A nanobody against the HigA antidote protein of Aeromonas

The surface covered by the nanobody joined the target's N-terminal tail, a helix bearing a leucine and two lysines, and a loop leading into a second helix. The target was an Aeromonas addiction module antidote protein of the HigA family. All structures and binding effects described here were predicted, and none were measured.

Target sequence: MHNPPHPGELLGKKIGLKIAEAARRLGVSRVSLSRVVNCRASLTSELAYRLELAGCGMASSWLAMQNDYDLAVIRKGPQPAVKALHNEEEIK

Starting binder: EVQLVESGGGLVQAGGSLRLSCVASGIISSKSFMAWYRQPPGNERDWVATIHGSLIFVADSVKGRFTVSRDNAKNTLYLQMNSLEPEDTATYYCWDSSKDIWGQGTLVTVSS

A model of the two together, with the target as the first chain:
Amino acid sequence: MHNPPHPGELLGKKIGLKIAEAARRLGVSRVSLSRVVNCRASLTSELAYRLELAGCGMASSWLAMQNDYDLAVIRKGPQPAVKALHNEEEIK
Amino acid sequence: EVQLVESGGGLVQAGGSLRLSCVASGIISSKSFMAWYRQPPGNERDWVATIHGSLIFVADSVKGRFTVSRDNAKNTLYLQMNSLEPEDTATYYCWDSSKDIWGQGTLVTVSS
């Protein structure tokens, strides 16, 4: 695996509680939390902050990890032809 | 201001070993995730390993060969690289997730 881990992988190991109980304490639905833990949904800024309030990591760390994962996935996918926003050279 | 400085890179023959160090010059939160990345010549930066406390994640391409560890007393992150291959040639970077900062990198060259 060349991509950084989805933050759900670490979250699943750090929680230490059953998903239902963790969801209750975080104020989110069990389904919503389960999807993040199973790497099927992004870890949002709202969840990141609630995790910080609950003493589980720092919101900035969770969000940075999510960003790294998302960019790694995008870089491996198809891209259209992208032109520079600032032309420094022109076809003569 | 927190700065990360990598060291320990160099030239090594295939099959050899190196240990990289990343020293933080300021306070890094114990709740921060730290990671090693590498950028092979002419390629994009690739993830190598992430550590948080005792939780360690390692890229499949280096699993069993590379080990990451952290010495909180010395504020240092380590990457032990064994059984090095030419494809491991890259500039290796240390990253702190809480402040989203990178070191300047240390070059590792593995010759055949």

Numbering runs sequentially along each chain, without an antibody scheme. Mutated residues belong to the binder, and the partners they touched belong to the target. Each mutant was built on and compared with the best design so far, called the reference.

Mutant 1. T50→S in CDR2 and S97→G in CDR3 were made in the starting binder, whose position on the target was too uncertain to assign contacts. This form was predicted to grip less tightly. It could not be placed reliably either, leaving the loss unexplained.

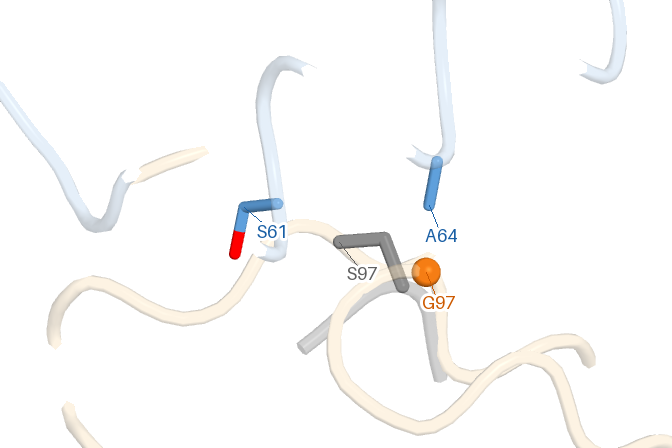
S97→G near target S61 and A64, with the old side chain gray, the new orange and target residues blue. The close-ups each come from a single predicted structure, whose polar contacts are dashed; the description keeps to bonds found in a majority of the models.

Mutant 2. W95→D and S98→K put charges at two CDR3 positions with no known partners. The mutations compromised predicted affinity. No dependable binding mode emerged to show why.

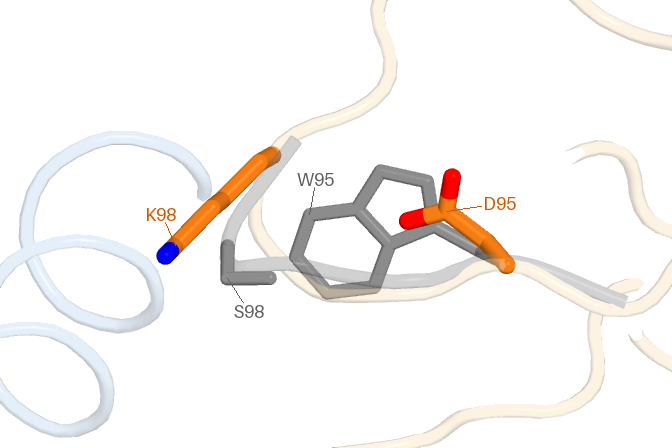
W95→D and S98→K, with the old binder overlaid on the new pose.

Mutant 3. T50→N and S97→V changed the first pair of positions again. The computed call was that binding was down. The placement remained uncertain, and the starting binder stayed the reference.

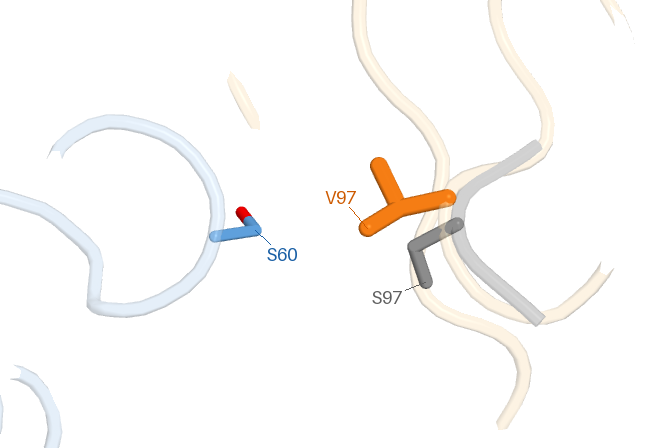
S97→V near target S60, with the old binder overlaid on the new pose.

Mutant 4. F33→I in CDR1 and L55→T in CDR2 shrank two side chains whose partners were unknown. With both applied, predicted binding was greatly enhanced, and this became the reference. In a now well-defined complex, I33 nestled against L10, S61, W62 and M65, its backbone hydrogen-bonding to S61, while T55 lay against L10, K13 and K14. Isoleucine plausibly fitted the hydrophobic patch and threonine its polar rim, though their contributions could not be separated.

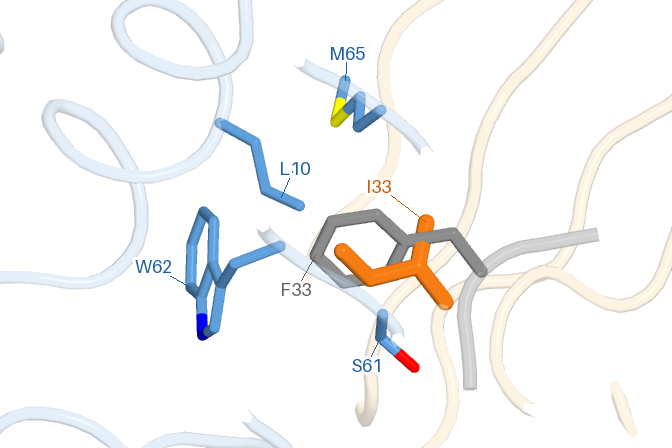
F33→I among target L10, S61, W62 and M65.

Mutant 5. K31→A shortened a lysine resting on G57 and M58, and T55→V removed the hydroxyl beside L10, K13 and K14. It seemed from the model that affinity was far lower. A31 kept only M58, V55 kept its neighbours, and binder I33 lost W62. A purely nonpolar group may have suited the lysines poorly, or the shorter residue 31 may have loosened the fit.

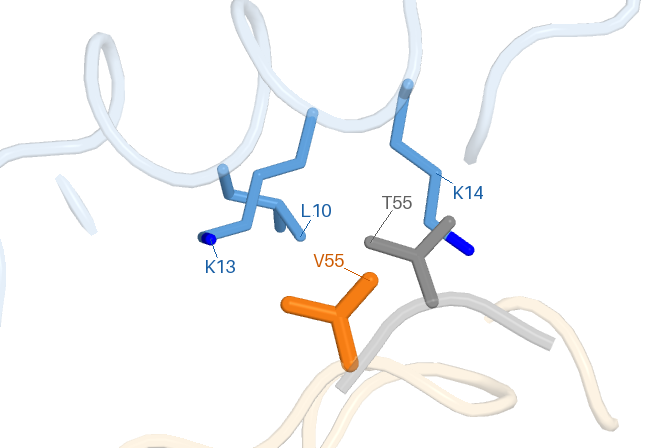
T55→V beside target L10, K13 and K14.

Mutant 6. K31→N changed the same lysine, and F57→L replaced a ring touching P5, E9, L10, K13 and M65. The pair rendered the binder more potent in the prediction and was carried forward. N31 hydrogen-bonded to the backbones of G57 and M58, L57 kept every partner but M65, and binder H52 gained a hydrogen bond to K14. The added polar bonds probably helped, since an amide pairs well with exposed loop backbone.

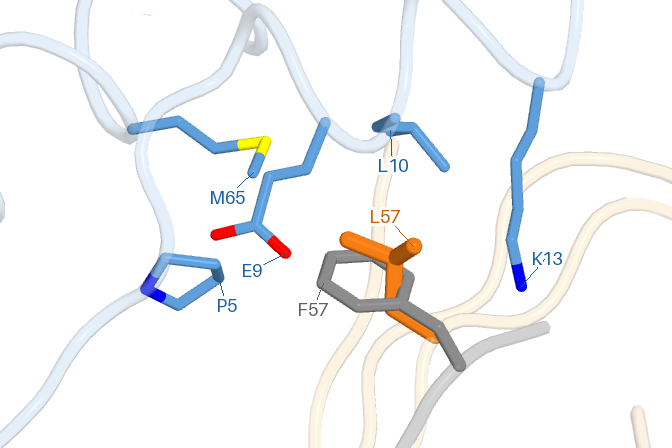
F57→L with target P5, E9, L10, K13 and M65.

Mutant 7. N31→A removed the amide bonded to target G57, and L57→I reshaped the leucine on P5, E9, L10 and K13. This form was predicted to grip about as tightly, so the reference stood. Both new residues preserved the packing, although A31 made no hydrogen bonds, suggesting that those bonds were dispensable here.

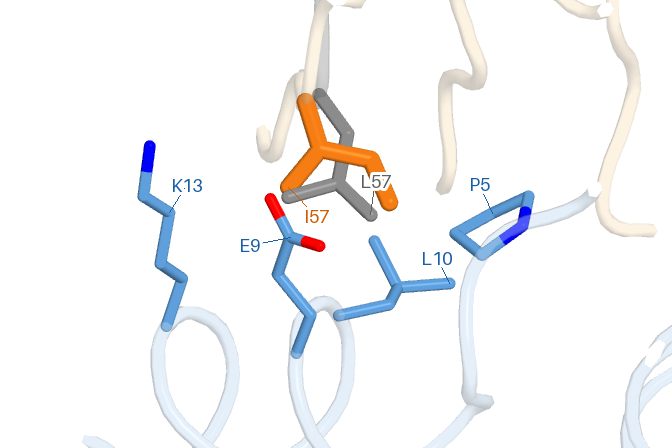
L57→I against target P5, E9, L10 and K13.

Mutant 8. I33→K replaced the isoleucine on L10, S61, W62 and M65, and H52→K replaced a histidine touching K14 and G57. The mutations severely compromised predicted affinity. The binder no longer had a reliable placement, probably because burying a charge is costly and target K14 would repel another lysine.

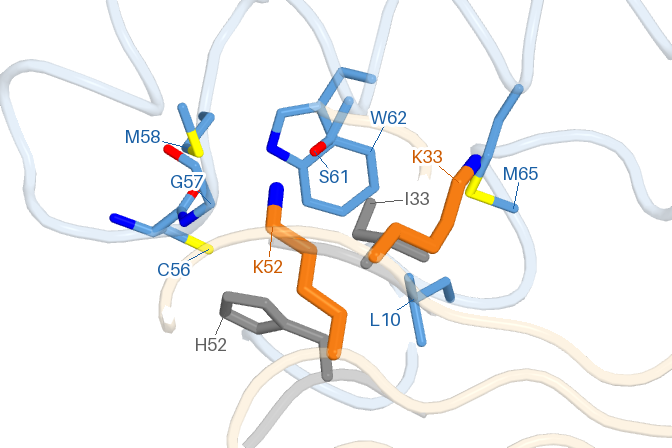
I33→K and H52→K overlaid on the earlier pose, near target L10, G57, S61, W62 and M65.

Mutant 9. S32→V and S97→D replaced two serines that each hydrogen-bonded to S61. The computed call was that binding was sharply down. V32 only grazed M58 and S61, while D97 met A64 and M65, close to the like-charged D68. Losing both bonds to S61 and adding repulsion likely outweighed a new bond to the M65 backbone.

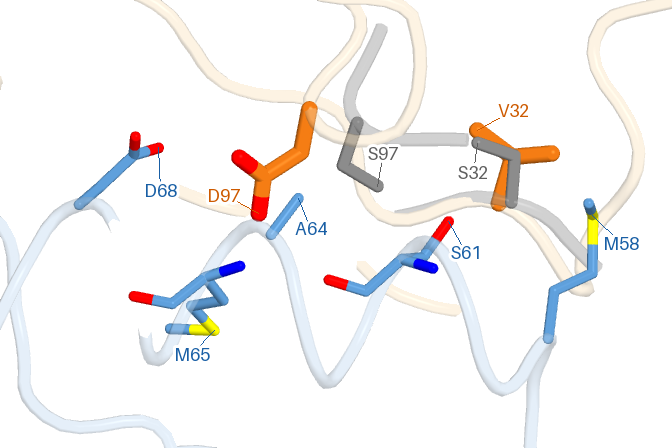
S32→V and S97→D with target M58, S61, A64, M65 and D68.

Mutant 10. N31→G removed the side chain on G57 and M58, and L57→N put an amide over P5, E9, L10 and K13. With these applied, predicted binding was greatly reduced. G31 scarcely reached the target, N57 touched only K13, and binder W47 lost its hold on H2 and P4. A hydrogen bond from N57 to K13 apparently could not replace the lost packing.

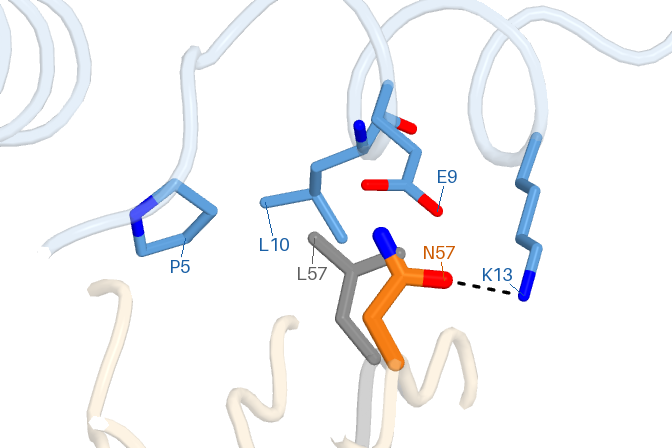
L57→N near target P5, E9, L10 and K13.

Mutant 11. T55→W and L57→E changed two residues that shared L10 and K13 as partners. The pair appeared to leave modelled affinity far lower. The binder shifted, with W55 on L10 and M65 and E57 salt-bridged to K14, while binder I33 lost L10. The added bulk and charge may have pulled the interface out of register.

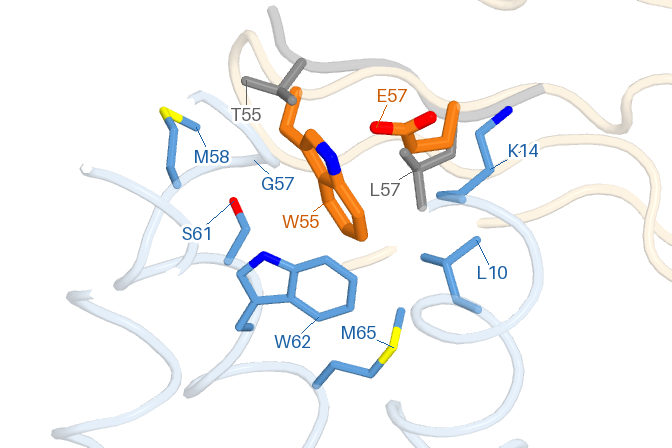
T55→W and L57→E near target L10, K14 and M65, with the old binder overlaid on the new pose.

Mutant 12. I33→Y enlarged the residue on L10, S61, W62 and M65, and H52→S shrank the one on K14 and G57. The resulting binder was expected to be far less potent. S52 still bonded to K14 and touched L10, but Y33 packed only against M65, suggesting that its ring did not fit where isoleucine had.

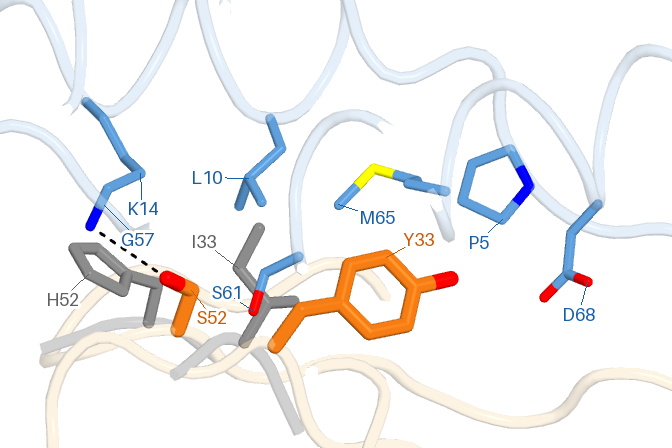
I33→Y and H52→S with target L10, K14, G57, S61 and M65.

Mutant 13. N31→H altered the contact with G57 and M58, and L57→V shortened the leucine spanning P5, E9, L10 and K13. This form was predicted to grip less tightly. H31 touched only G57, without hydrogen bonds, and V57 only E9 and K13. Valine was probably too short to reach the hydrophobic P5 and L10.

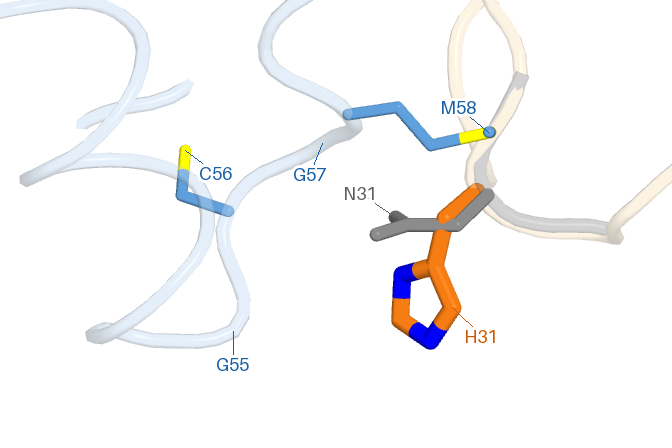
N31→H beside target G55, C56, G57 and M58.

Mutant 14. S32→M removed the hydroxyl bonded to S61, and I56→L changed a residue whose backbone bonded to K13. The mutations compromised computed affinity. M32 leaned on M58, L56 merely brushed K13, and binder I33 lost its backbone bond to S61. The new packing seemingly did not repay the lost hydrogen bonds.

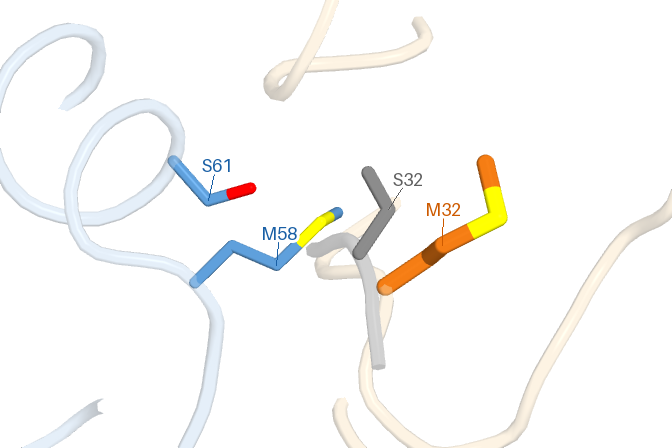
S32→M near target M58 and S61.

Mutant 15. H52→L replaced the histidine that bonded to K14 and touched G57, and G53→E replaced a glycine with no lasting contact. The computed call was that binding was up, and this became the reference. L52 packed against L10, K14, G57 and W62, and E53 formed a salt bridge with K14. The two plausibly divided the work, leucine covering hydrophobic surface while glutamate met the charge.

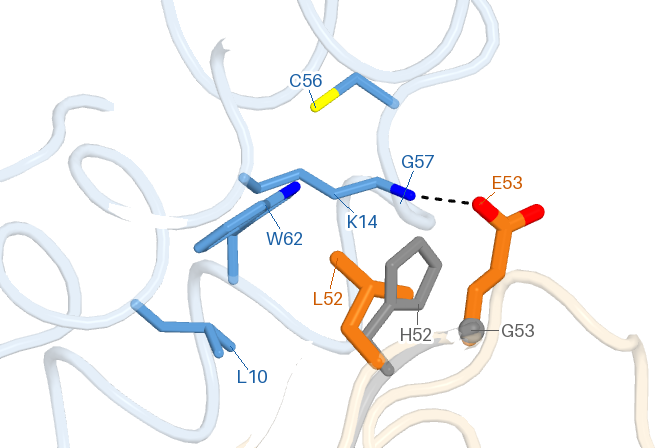
H52→L and G53→E with target L10, K14, G57 and W62.

Mutant 16. S32→H changed a serine by now only skimming M58 and S61, and I33→L moved the branch point of the residue on L10, S61, W62 and M65. With both applied, predicted binding was greatly reduced. H32 hardly touched M58, and L33 lost W62 and M65. Shape seemed to matter at position 33, although the bulkier histidine may have shared the blame.

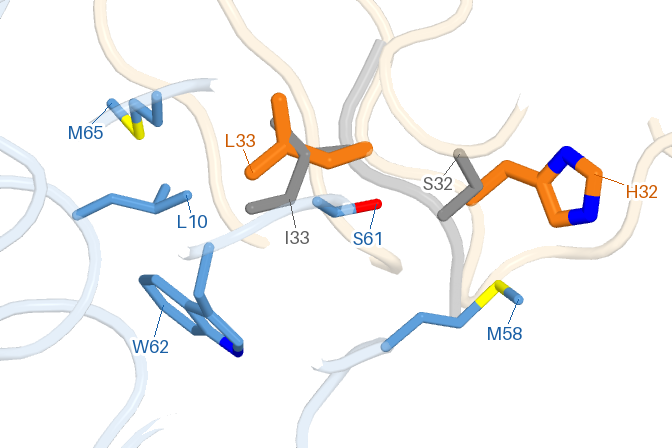
S32→H and I33→L among target L10, M58, S61, W62 and M65.

Mutant 17. E53→D shortened the acid paired with K14, and T55→D added a charge beside L10, K13 and K14. Modelled affinity seemed to stay about where it was, and the reference was kept. Both aspartates formed salt bridges with K14, perhaps offsetting the loss of L10 contact at position 55.

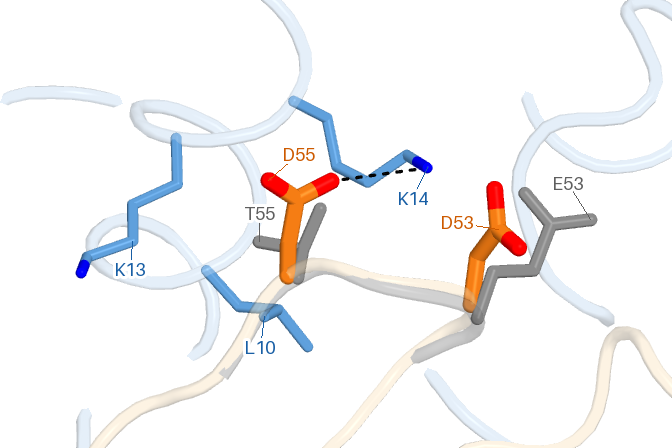
E53→D and T55→D beside target L10, K13 and K14.

Mutant 18. N31→L changed a residue touching G57 and backbone-bonded to M58, while V58→Y changed one with no persistent partner. The binder was expected to be about equally potent, and neither mutation was retained. L31 kept both contacts, which apparently needed no amide, and Y58 found no steady partner either.

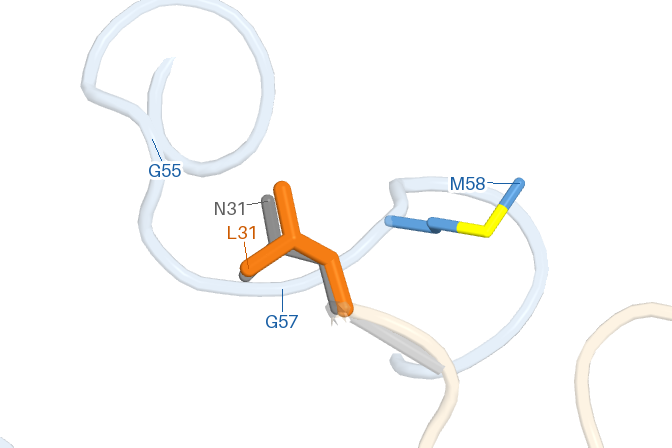
N31→L near target G55, G57 and M58.

Mutant 19. S32→D charged the serine skimming M58 and S61, and W95→A removed a ring resting on A64. This form was predicted to grip less tightly. D32 hydrogen-bonded to S61 and the M58 backbone, but A95 made no stable contact, and binder N31 and I33 lost their backbone bonds to M58 and S61. The new bonds may simply have displaced old ones, leaving the missing ring uncompensated.

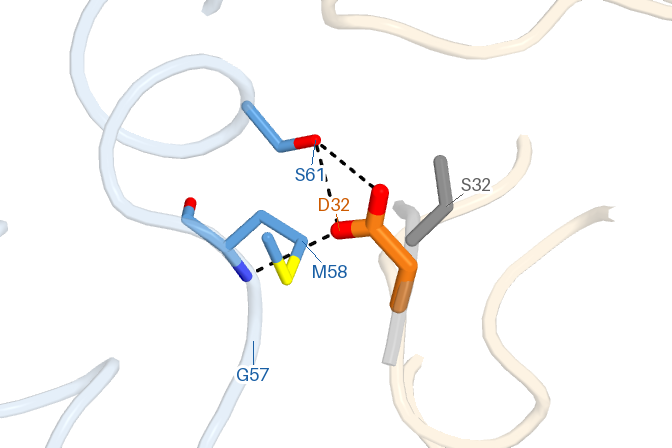
S32→D with target G57, M58 and S61.

The best design was mutant 15, which carried K31→N, F33→I, H52→L, G53→E, L55→T and F57→L. It was predicted to bind far better than the start, with a confidently modelled interface.

Final binder: EVQLVESGGGLVQAGGSLRLSCVASGIISSNSIMAWYRQPPGNERDWVATILESTILVADSVKGRFTVSRDNAKNTLYLQMNSLEPEDTATYYCWDSSKDIWGQGTLVTVSS

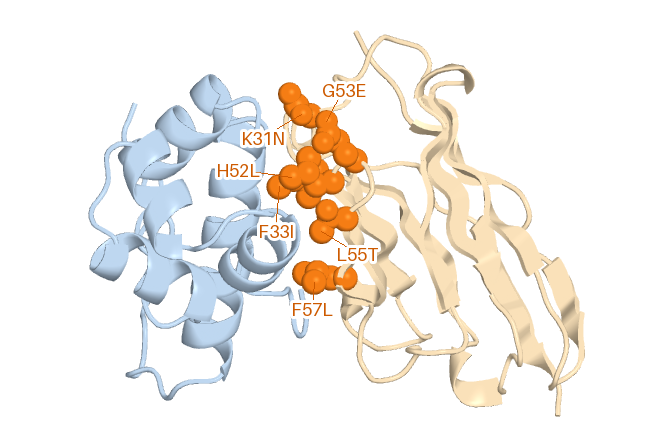
The final complex, with the target pale blue, the binder pale orange and side chains that differ from the start as orange spheres.

The predictions favored medium-sized aliphatic side chains around target L10: isoleucine at binder position 33, reaching W62 and M65, leucine at 52, and leucine or isoleucine at 57. Beside target K13 and K14, they favored an acid at binder position 53 and a small polar residue, threonine or aspartate, at 55. Position 31 was more permissive, accepting asparagine, alanine or leucine. Binder W95, S97 and S98 covered the helix bearing target S61 and A64, while framework residues Y37, E44, R45, W47 and W102 held the target's N-terminal tail.

Because mutations came in pairs, each preference remains an inference. The predictions argued against a charge, ring or different branching at binder position 33, valine or tryptophan at 55, and short or polar residues at 57. They also disfavored replacing binder S32, W95 or S97, or bringing an acid close to target D68. New hydrogen bonds and salt bridges tended to be favored only when the hydrophobic packing survived alongside them.